# Editing a minibinder against a UspA domain

The target is a UspA domain-containing protein from Candidatus Bathyarchaeota archaeon.

Target sequence: MDMYNTILALTDGSEPSNHALEHAAITAEKWGSKLSIITIVTPPPKIYTNVGGFSNDYNEDYEKAIMSYHLSVLEAAKNTIKEKHPDVKVTTQIKKGNTVQNILEASEAKDVDLVFIGGRGLSGLTGCFLGSVSNQIVNHCTKPIMVVK

Starting binder sequence: MSPYKVVKELDIGEMHVIVEVSKKDPEIYRVIVQDPDYPEPALYYPFNPEAKTEEEAIEKGVKLAVKLVEIFKAN

A model of the two together, with the target as the first chain:
Amino acid sequence: MDMYNTILALTDGSEPSNHALEHAAITAEKWGSKLSIITIVTPPPKIYTNVGGFSNDYNEDYEKAIMSYHLSVLEAAKNTIKEKHPDVKVTTQIKKGNTVQNILEASEAKDVDLVFIGGRGLSGLTGCFLGSVSNQIVNHCTKPIMVVK
Amino acid sequence: MSPYKVVKELDIGEMHVIVEVSKKDPEIYRVIVQDPDYPEPALYYPFNPEAKTEEEAIEKGVKLAVKLVEIFKAN
């Protein structure tokens, strides 16, 4: 690709991911790119209750809470970028499942030319240069990646 | 252990540049651009040099790195 048409950025609400998102927005503003913000929802394990087995109400409430959290993270990120970088066109994506797999799949879209990720926030490992999730993405992605530490 | 092997390191302007080749697929290389002093963006840029020799692939990687550093600085 000759230009950065779409910049993809991962957010999980963590400080490192918010820092990476700030860099992605600045870059999108400089190059006139669209910014696509993605978050990944990991499905919760199934939980049995004292009322005799698997409870749809309990698991449904938990899934709603996790989904609501991730939606709030995306909305906060979008609002912050609109306030600071009003000329940047922002879209959002929410995906369910494995973080590495979903980010790699999202990066394969033809118009995605650059990916931004945080170096530590995705895995939570203190003291590592890259978290295990970030390291896997960096080593398997076919698109350029900016890792913001 | 990295799935890439370092084949060249150099500085271009204020940036540190590393060229690496994939251990799994020797046709695939990447350029890494880092600012050792401020702030921590590190760019990882995979490419296929379509080169007949490792020396040619490294040369193409260095030429790519010059462009990446210029784009990074200008933006």

Every structure and effect on binding described here is a computed estimate, and none has been measured.

## The binder's fourth strand and its neighbours

In round 1, the P3→N + L43→F + P46→E variant is a weaker predicted binder than the starting design, which remains the parent sequence. In the parent, the binder's loop residue P3 touches target N139, while on its fourth strand L43 meets target M146 and P46 meets target T142 and K143. The variant cannot be placed reliably on the target, so its contacts are unknown.

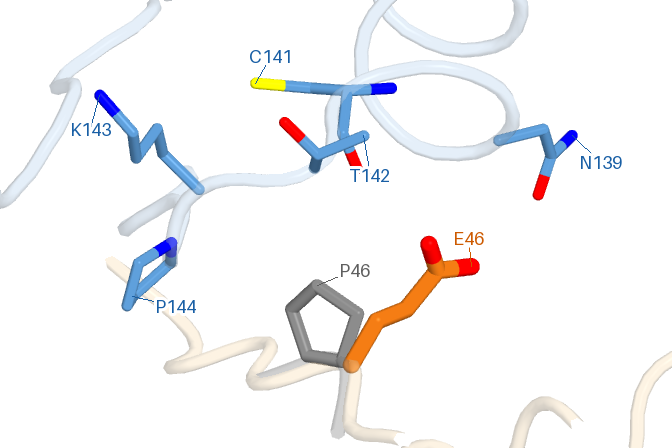
P46→E overlaid on the parent's pose near target T142, K143 and P144, with the old side chain gray, the new one orange and target residues blue. The close-ups each come from a single predicted structure, whose polar contacts are dashed; the text goes by what most predictions agree on, which may be fewer bonds.

When you put E40→D + L43→S + F72→L into the binder in round 2, predicted affinity falls. The parent's loop residue E40 rests against target K149, and both L43 and the helix residue F72 touch target M146. No dependable pose emerges, but shrinking both partners of that methionine could leave its greasy side chain poorly covered.

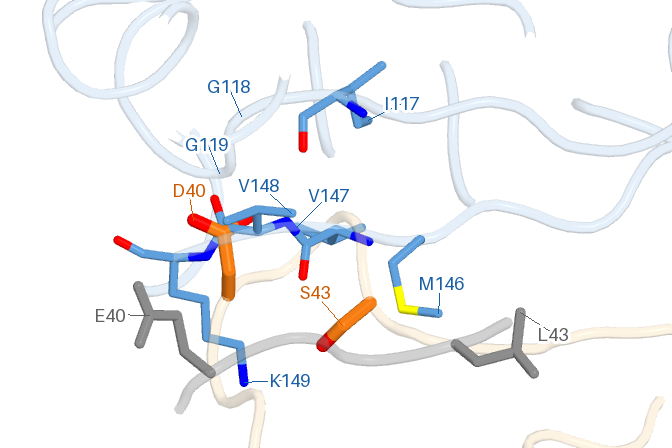
E40→D + L43→S overlaid on the parent's pose near target M146, V147 and K149.

Round 3's E40→Q + L43→Y variant may well bind less tightly than the parent, according to the prediction. It removes a negative charge beside target K149 and puts a bulky ring where leucine meets target M146. Either could matter, and the pose is too uncertain to separate them.

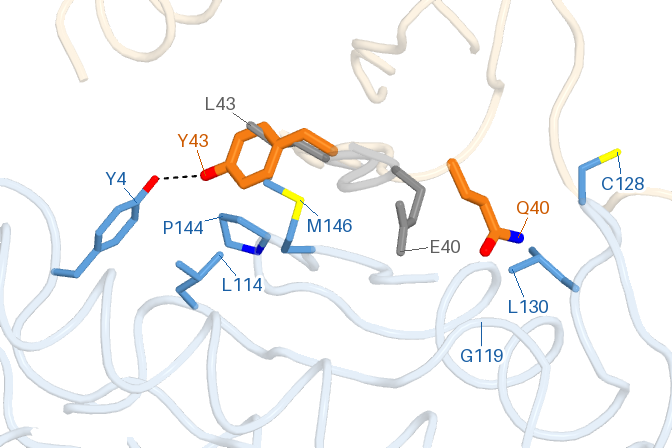
E40→Q + L43→Y, shown with target L114, L130, P144 and M146.

R30→K + E40→D, applied in round 4, yields a looser modelled binder with no trustworthy placement. In the parent, R30 on the third strand hydrogen-bonds to target N139. Both edits preserve charge but shorten a side chain, suggesting that reach or hydrogen-bond geometry matters.

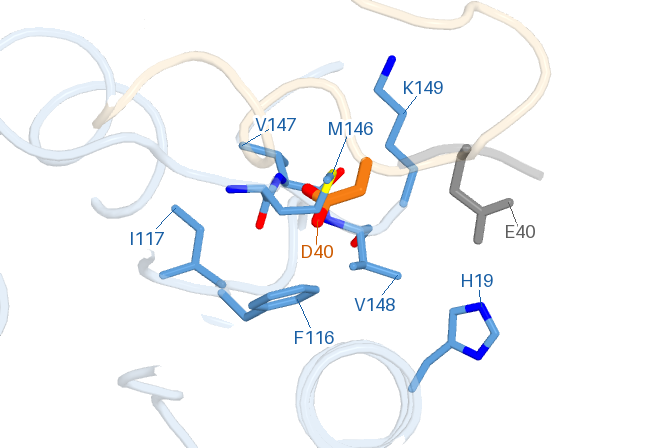
E40→D overlaid on the parent's pose near target V147, V148 and K149.

Round 5's Y44→D + N75→L variant, set against the parent, is predicted to bind more weakly. Binder Y44 lies against target V138 and V147 and shares a backbone hydrogen bond with target I145, while the terminal N75 only grazes target K30. The new contacts are unresolved, though a small, charged aspartate seems a poor partner for valines.

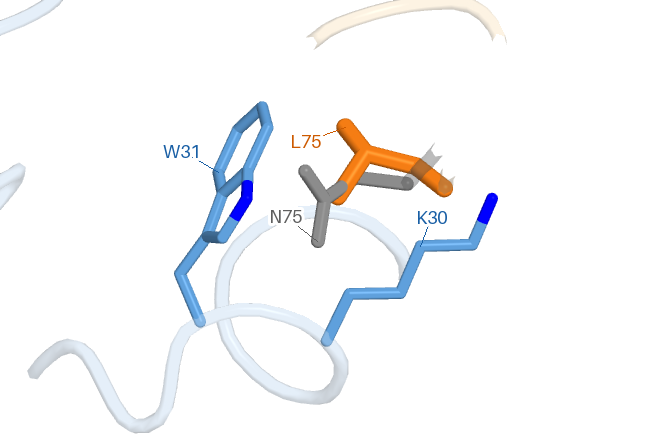
N75→L overlaid on the parent's pose near target K30 and W31.

With R30→K + E40→D + L43→I in round 6, computed affinity falls. The parent's contacts with target N139, K149 and M146 cannot be followed into this poorly defined complex. Isoleucine keeps position 43 hydrophobic but does not rescue the edits from round 4.

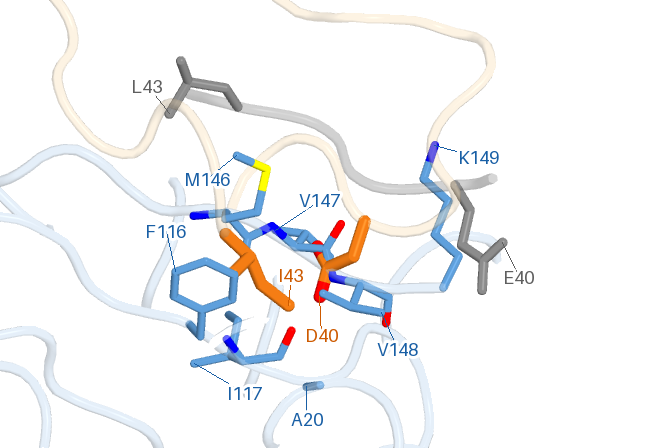
E40→D + L43→I overlaid on the parent's pose near target F116, M146 and K149.

## Around the binder's helix and along the strand

In round 7, the prediction is that K52→E + K67→E may well bind more tightly than the parent. Neither binder position, 52 in a loop or 67 in the helix, holds a steady target contact before or after, so contacts do not explain the gain. The more negative overall charge might contribute. Both edits enter the parent sequence.

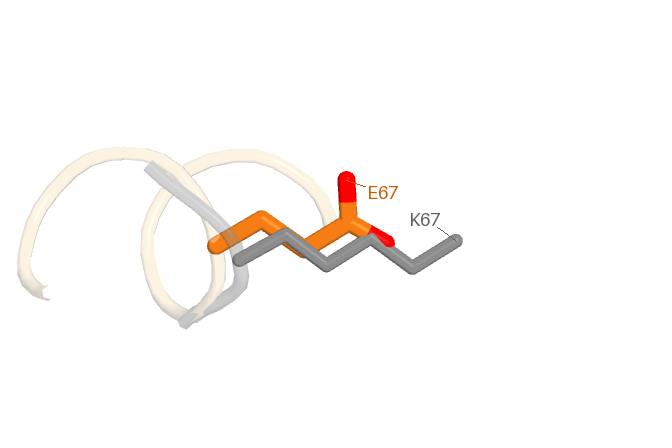
K67→E, with no target residue close enough to be drawn.

P3→H + A42→V + L43→V, applied to this new parent in round 8, yields a far looser predicted binder. The parent's A42 pairs its backbone with target V147, while P3 and L43 touch target N139 and M146, respectively. Valine generally suits strands, but that is apparently not enough here, and the variant finds no convincing pose.

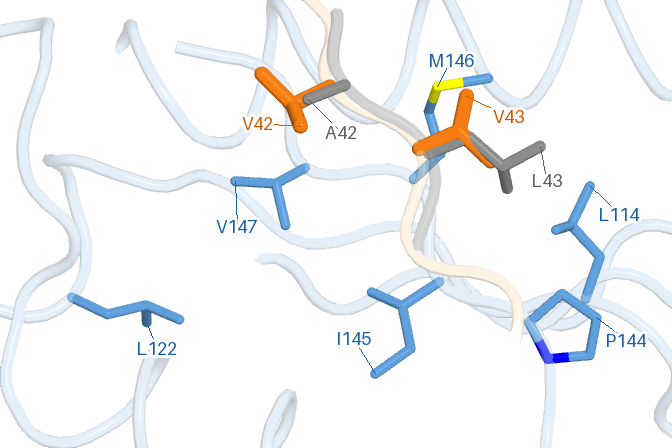
A42→V + L43→V, shown with target I145, M146 and V147.

Round 9's P46→Q + N75→V variant is predicted to be roughly equivalent to the parent. Binder position 46 trades packing against target T142 and K143 for a hydrogen bond to the backbone of target N139. Position 75, which in this parent hydrogen-bonds to target T27, instead nestles against the hydrophobic target residues F116 and M146. The binder shifts, bringing L43 against target P144 and I145, and Y45 against target K143. Gains and losses may cancel, and neither edit is kept.

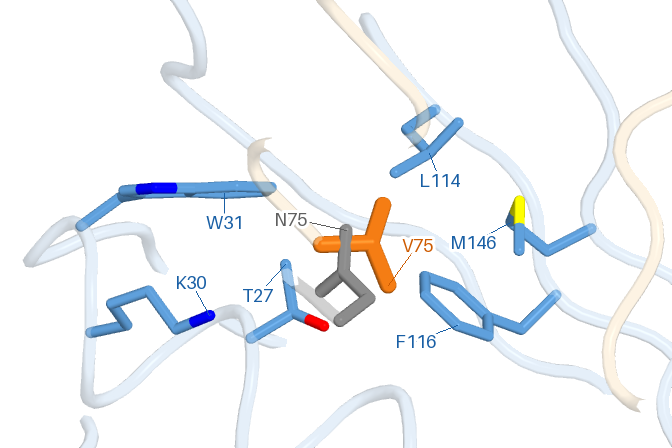
N75→V, shown with target T27, F116 and M146.

When you introduce L43→R + I71→E in round 10, expected affinity drops sharply. The parent's L43 touches target M146, and its helix residue I71 brushes target Y4. The variant has no reliable pose, perhaps because burying charges in place of hydrophobic side chains is costly.

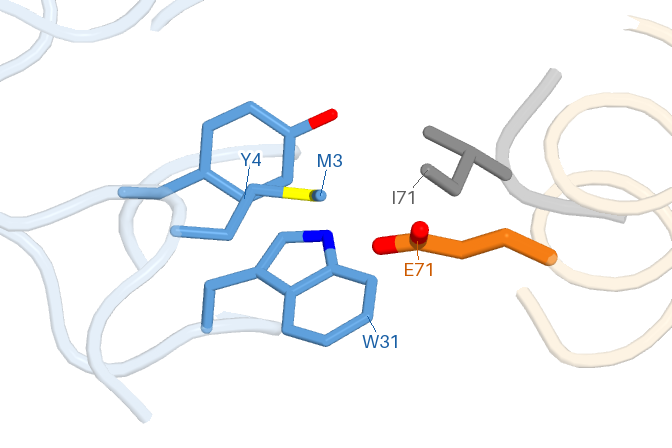
I71→E overlaid on the parent's pose near target M3, Y4 and W31.

As modelled, round 11's P3→L + A42→L + F72→N variant may well bind far less tightly than the parent. The edited positions originally contact target N139, V147 and M146, respectively, and their new arrangement is unclear. Losing the aromatic ring beside the methionine is one plausible cause, echoing round 2.

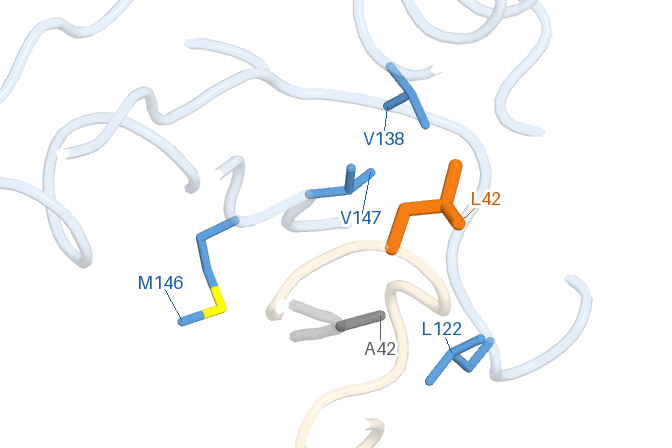
A42→L overlaid on the parent's pose near target L122, M146 and V147.

A42→L + Y44→R + I71→M yields a much looser computed binder in round 12, with no settled placement. Arginine replaces the ring covering target V138 and V147, which could be costly. However, A42→L, at the backbone pairing with target V147, also appears in round 11, and I71→M alters a glancing contact with target Y4, so the cause stays open.

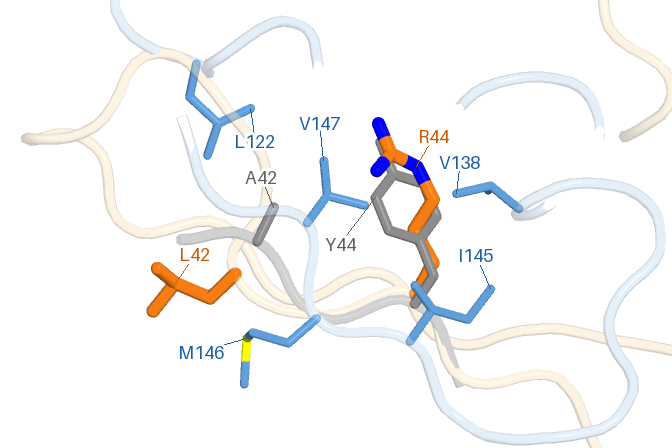
Y44→R + A42→L overlaid on the parent's pose near target V138, I145 and V147.

## Target N139 and the start of the binder's fourth strand

Round 13's P3→A + E40→P variant is predicted to bind about as well as the parent, and is not carried forward. Binder A3 preserves the contact with target N139, while P40 only skims target V147 and K149. The glutamate's packing against that lysine therefore seems dispensable here.

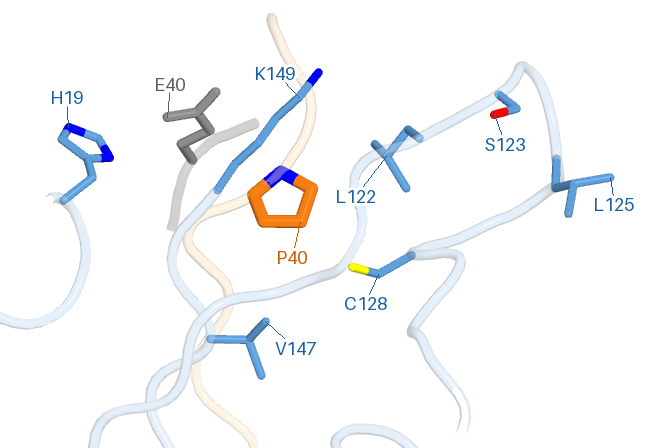
E40→P, shown with target L122, V147 and K149.

Put P3→A + R30→S into the binder in round 14, and predicted affinity falls steeply. Both positions contact target N139 in the parent, and the variant's pose is uncertain. Since P3→A is tolerated in round 13, suspicion falls on serine, which is probably too short to replace arginine's hydrogen bond.

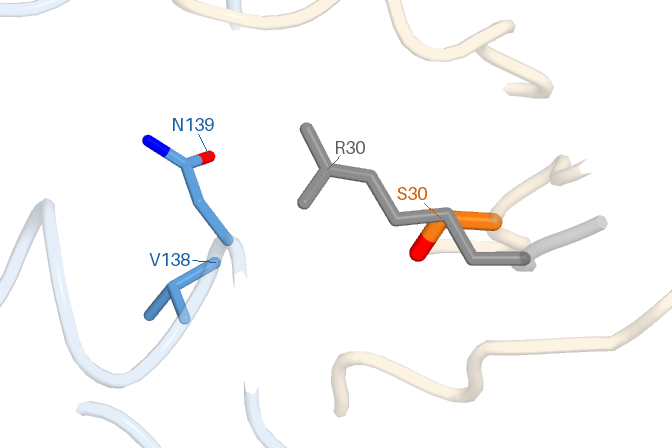
R30→S, shown with target V138 and N139.

In round 15, R30→K + P41→K may well bind less tightly than the parent, the prediction suggests. One edit changes the hydrogen-bond partner of target N139, and the other puts a charge where proline meets hydrophobic target M146 and V148. With no dependable pose, either could be responsible.

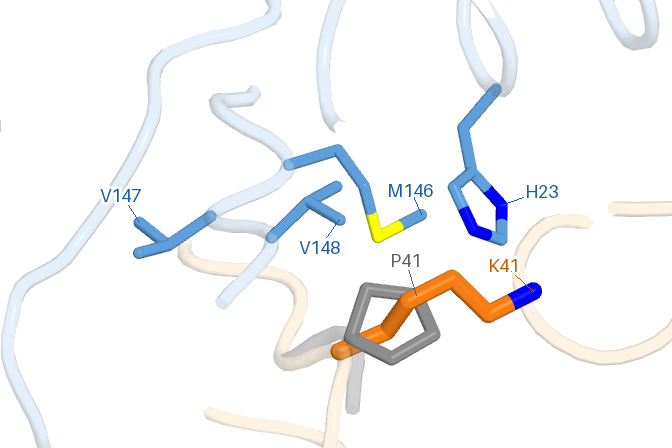
P41→K, shown with target H23, M146 and V148.

P3→V + P41→V + A42→M, applied in round 16, yields a far tighter predicted binder and becomes the parent sequence. Binder position 3 gives up target N139 and has no steady partner. V41 retains target V148 and exchanges target M146 for H23. M42 keeps the backbone bond to target V147 and reaches target F129, whose ring plausibly suits a long, flexible, nonpolar side chain.

Elsewhere, binder E40 gains a backbone pairing with target K149, Y44 reaches target L130, and Y45 meets target K143. Binder P46 leaves target T142 and K143, and N75 loses its bond to target T27. Longer strand pairing and broader hydrophobic contact may explain the gain, though no single edit can take the credit.

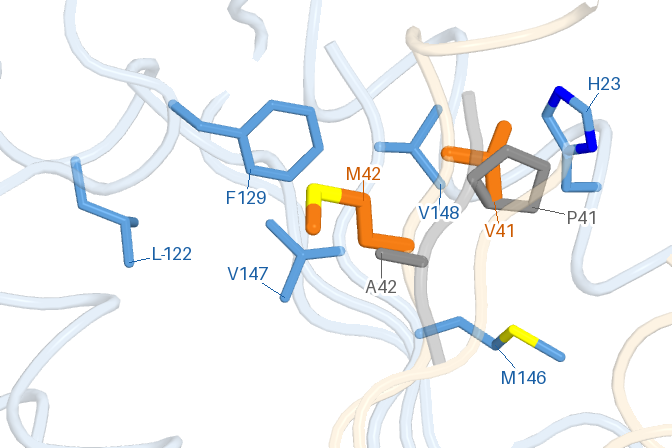
P41→V + A42→M, shown with target H23, F129, V147 and V148.

## The interface as a whole

The best design carries K52→E + K67→E and P3→V + P41→V + A42→M, and is predicted to bind far more tightly than the start.

Final binder sequence: MSVYKVVKELDIGEMHVIVEVSKKDPEIYRVIVQDPDYPEVMLYYPFNPEAETEEEAIEKGVKLAVELVEIFKAN

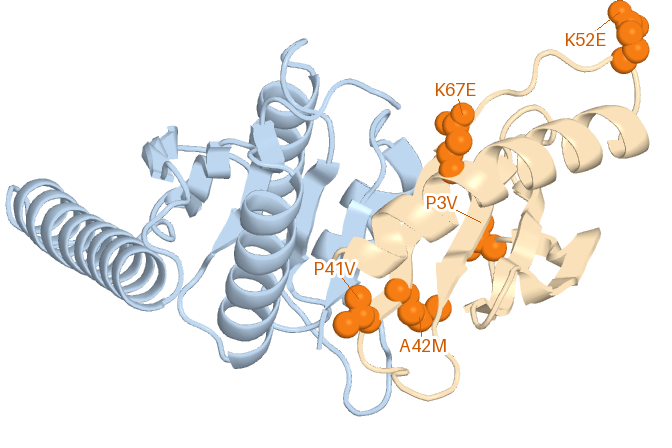
The whole final complex, with the target pale blue, the binder pale orange and side chains that differ from the start as orange spheres.

The predictions favor a binder whose backbone at positions 40, 42 and 44 pairs with target K149, V147 and I145. Along this stretch they favor nonpolar or aromatic side chains: valine at 41 against target H23 and V148, methionine at 42 against target F129, leucine at 43 across target P144 to M146, and tyrosine at 44 over target L130, V138 and V147.

Around that strand, the favored design keeps arginine at 30, which joins the binder's own Y4 in hydrogen-bonding to target N139. Its helix adds hydrophobic cover, with L68 on target P144, I71 on target W31 and L114, and F72 on target M146. Binder positions 3, 40, 46 and 75 tolerate some substitutions.

The predictions disfavor variants that replace R30 or L43, shrink F72, or put charges at 41, 43, 44 or 71. Hydrophobicity at 42 is no guarantee either, since variants carrying valine or leucine there fare much worse. Because every round combines edits, these preferences remain inferences about individual positions.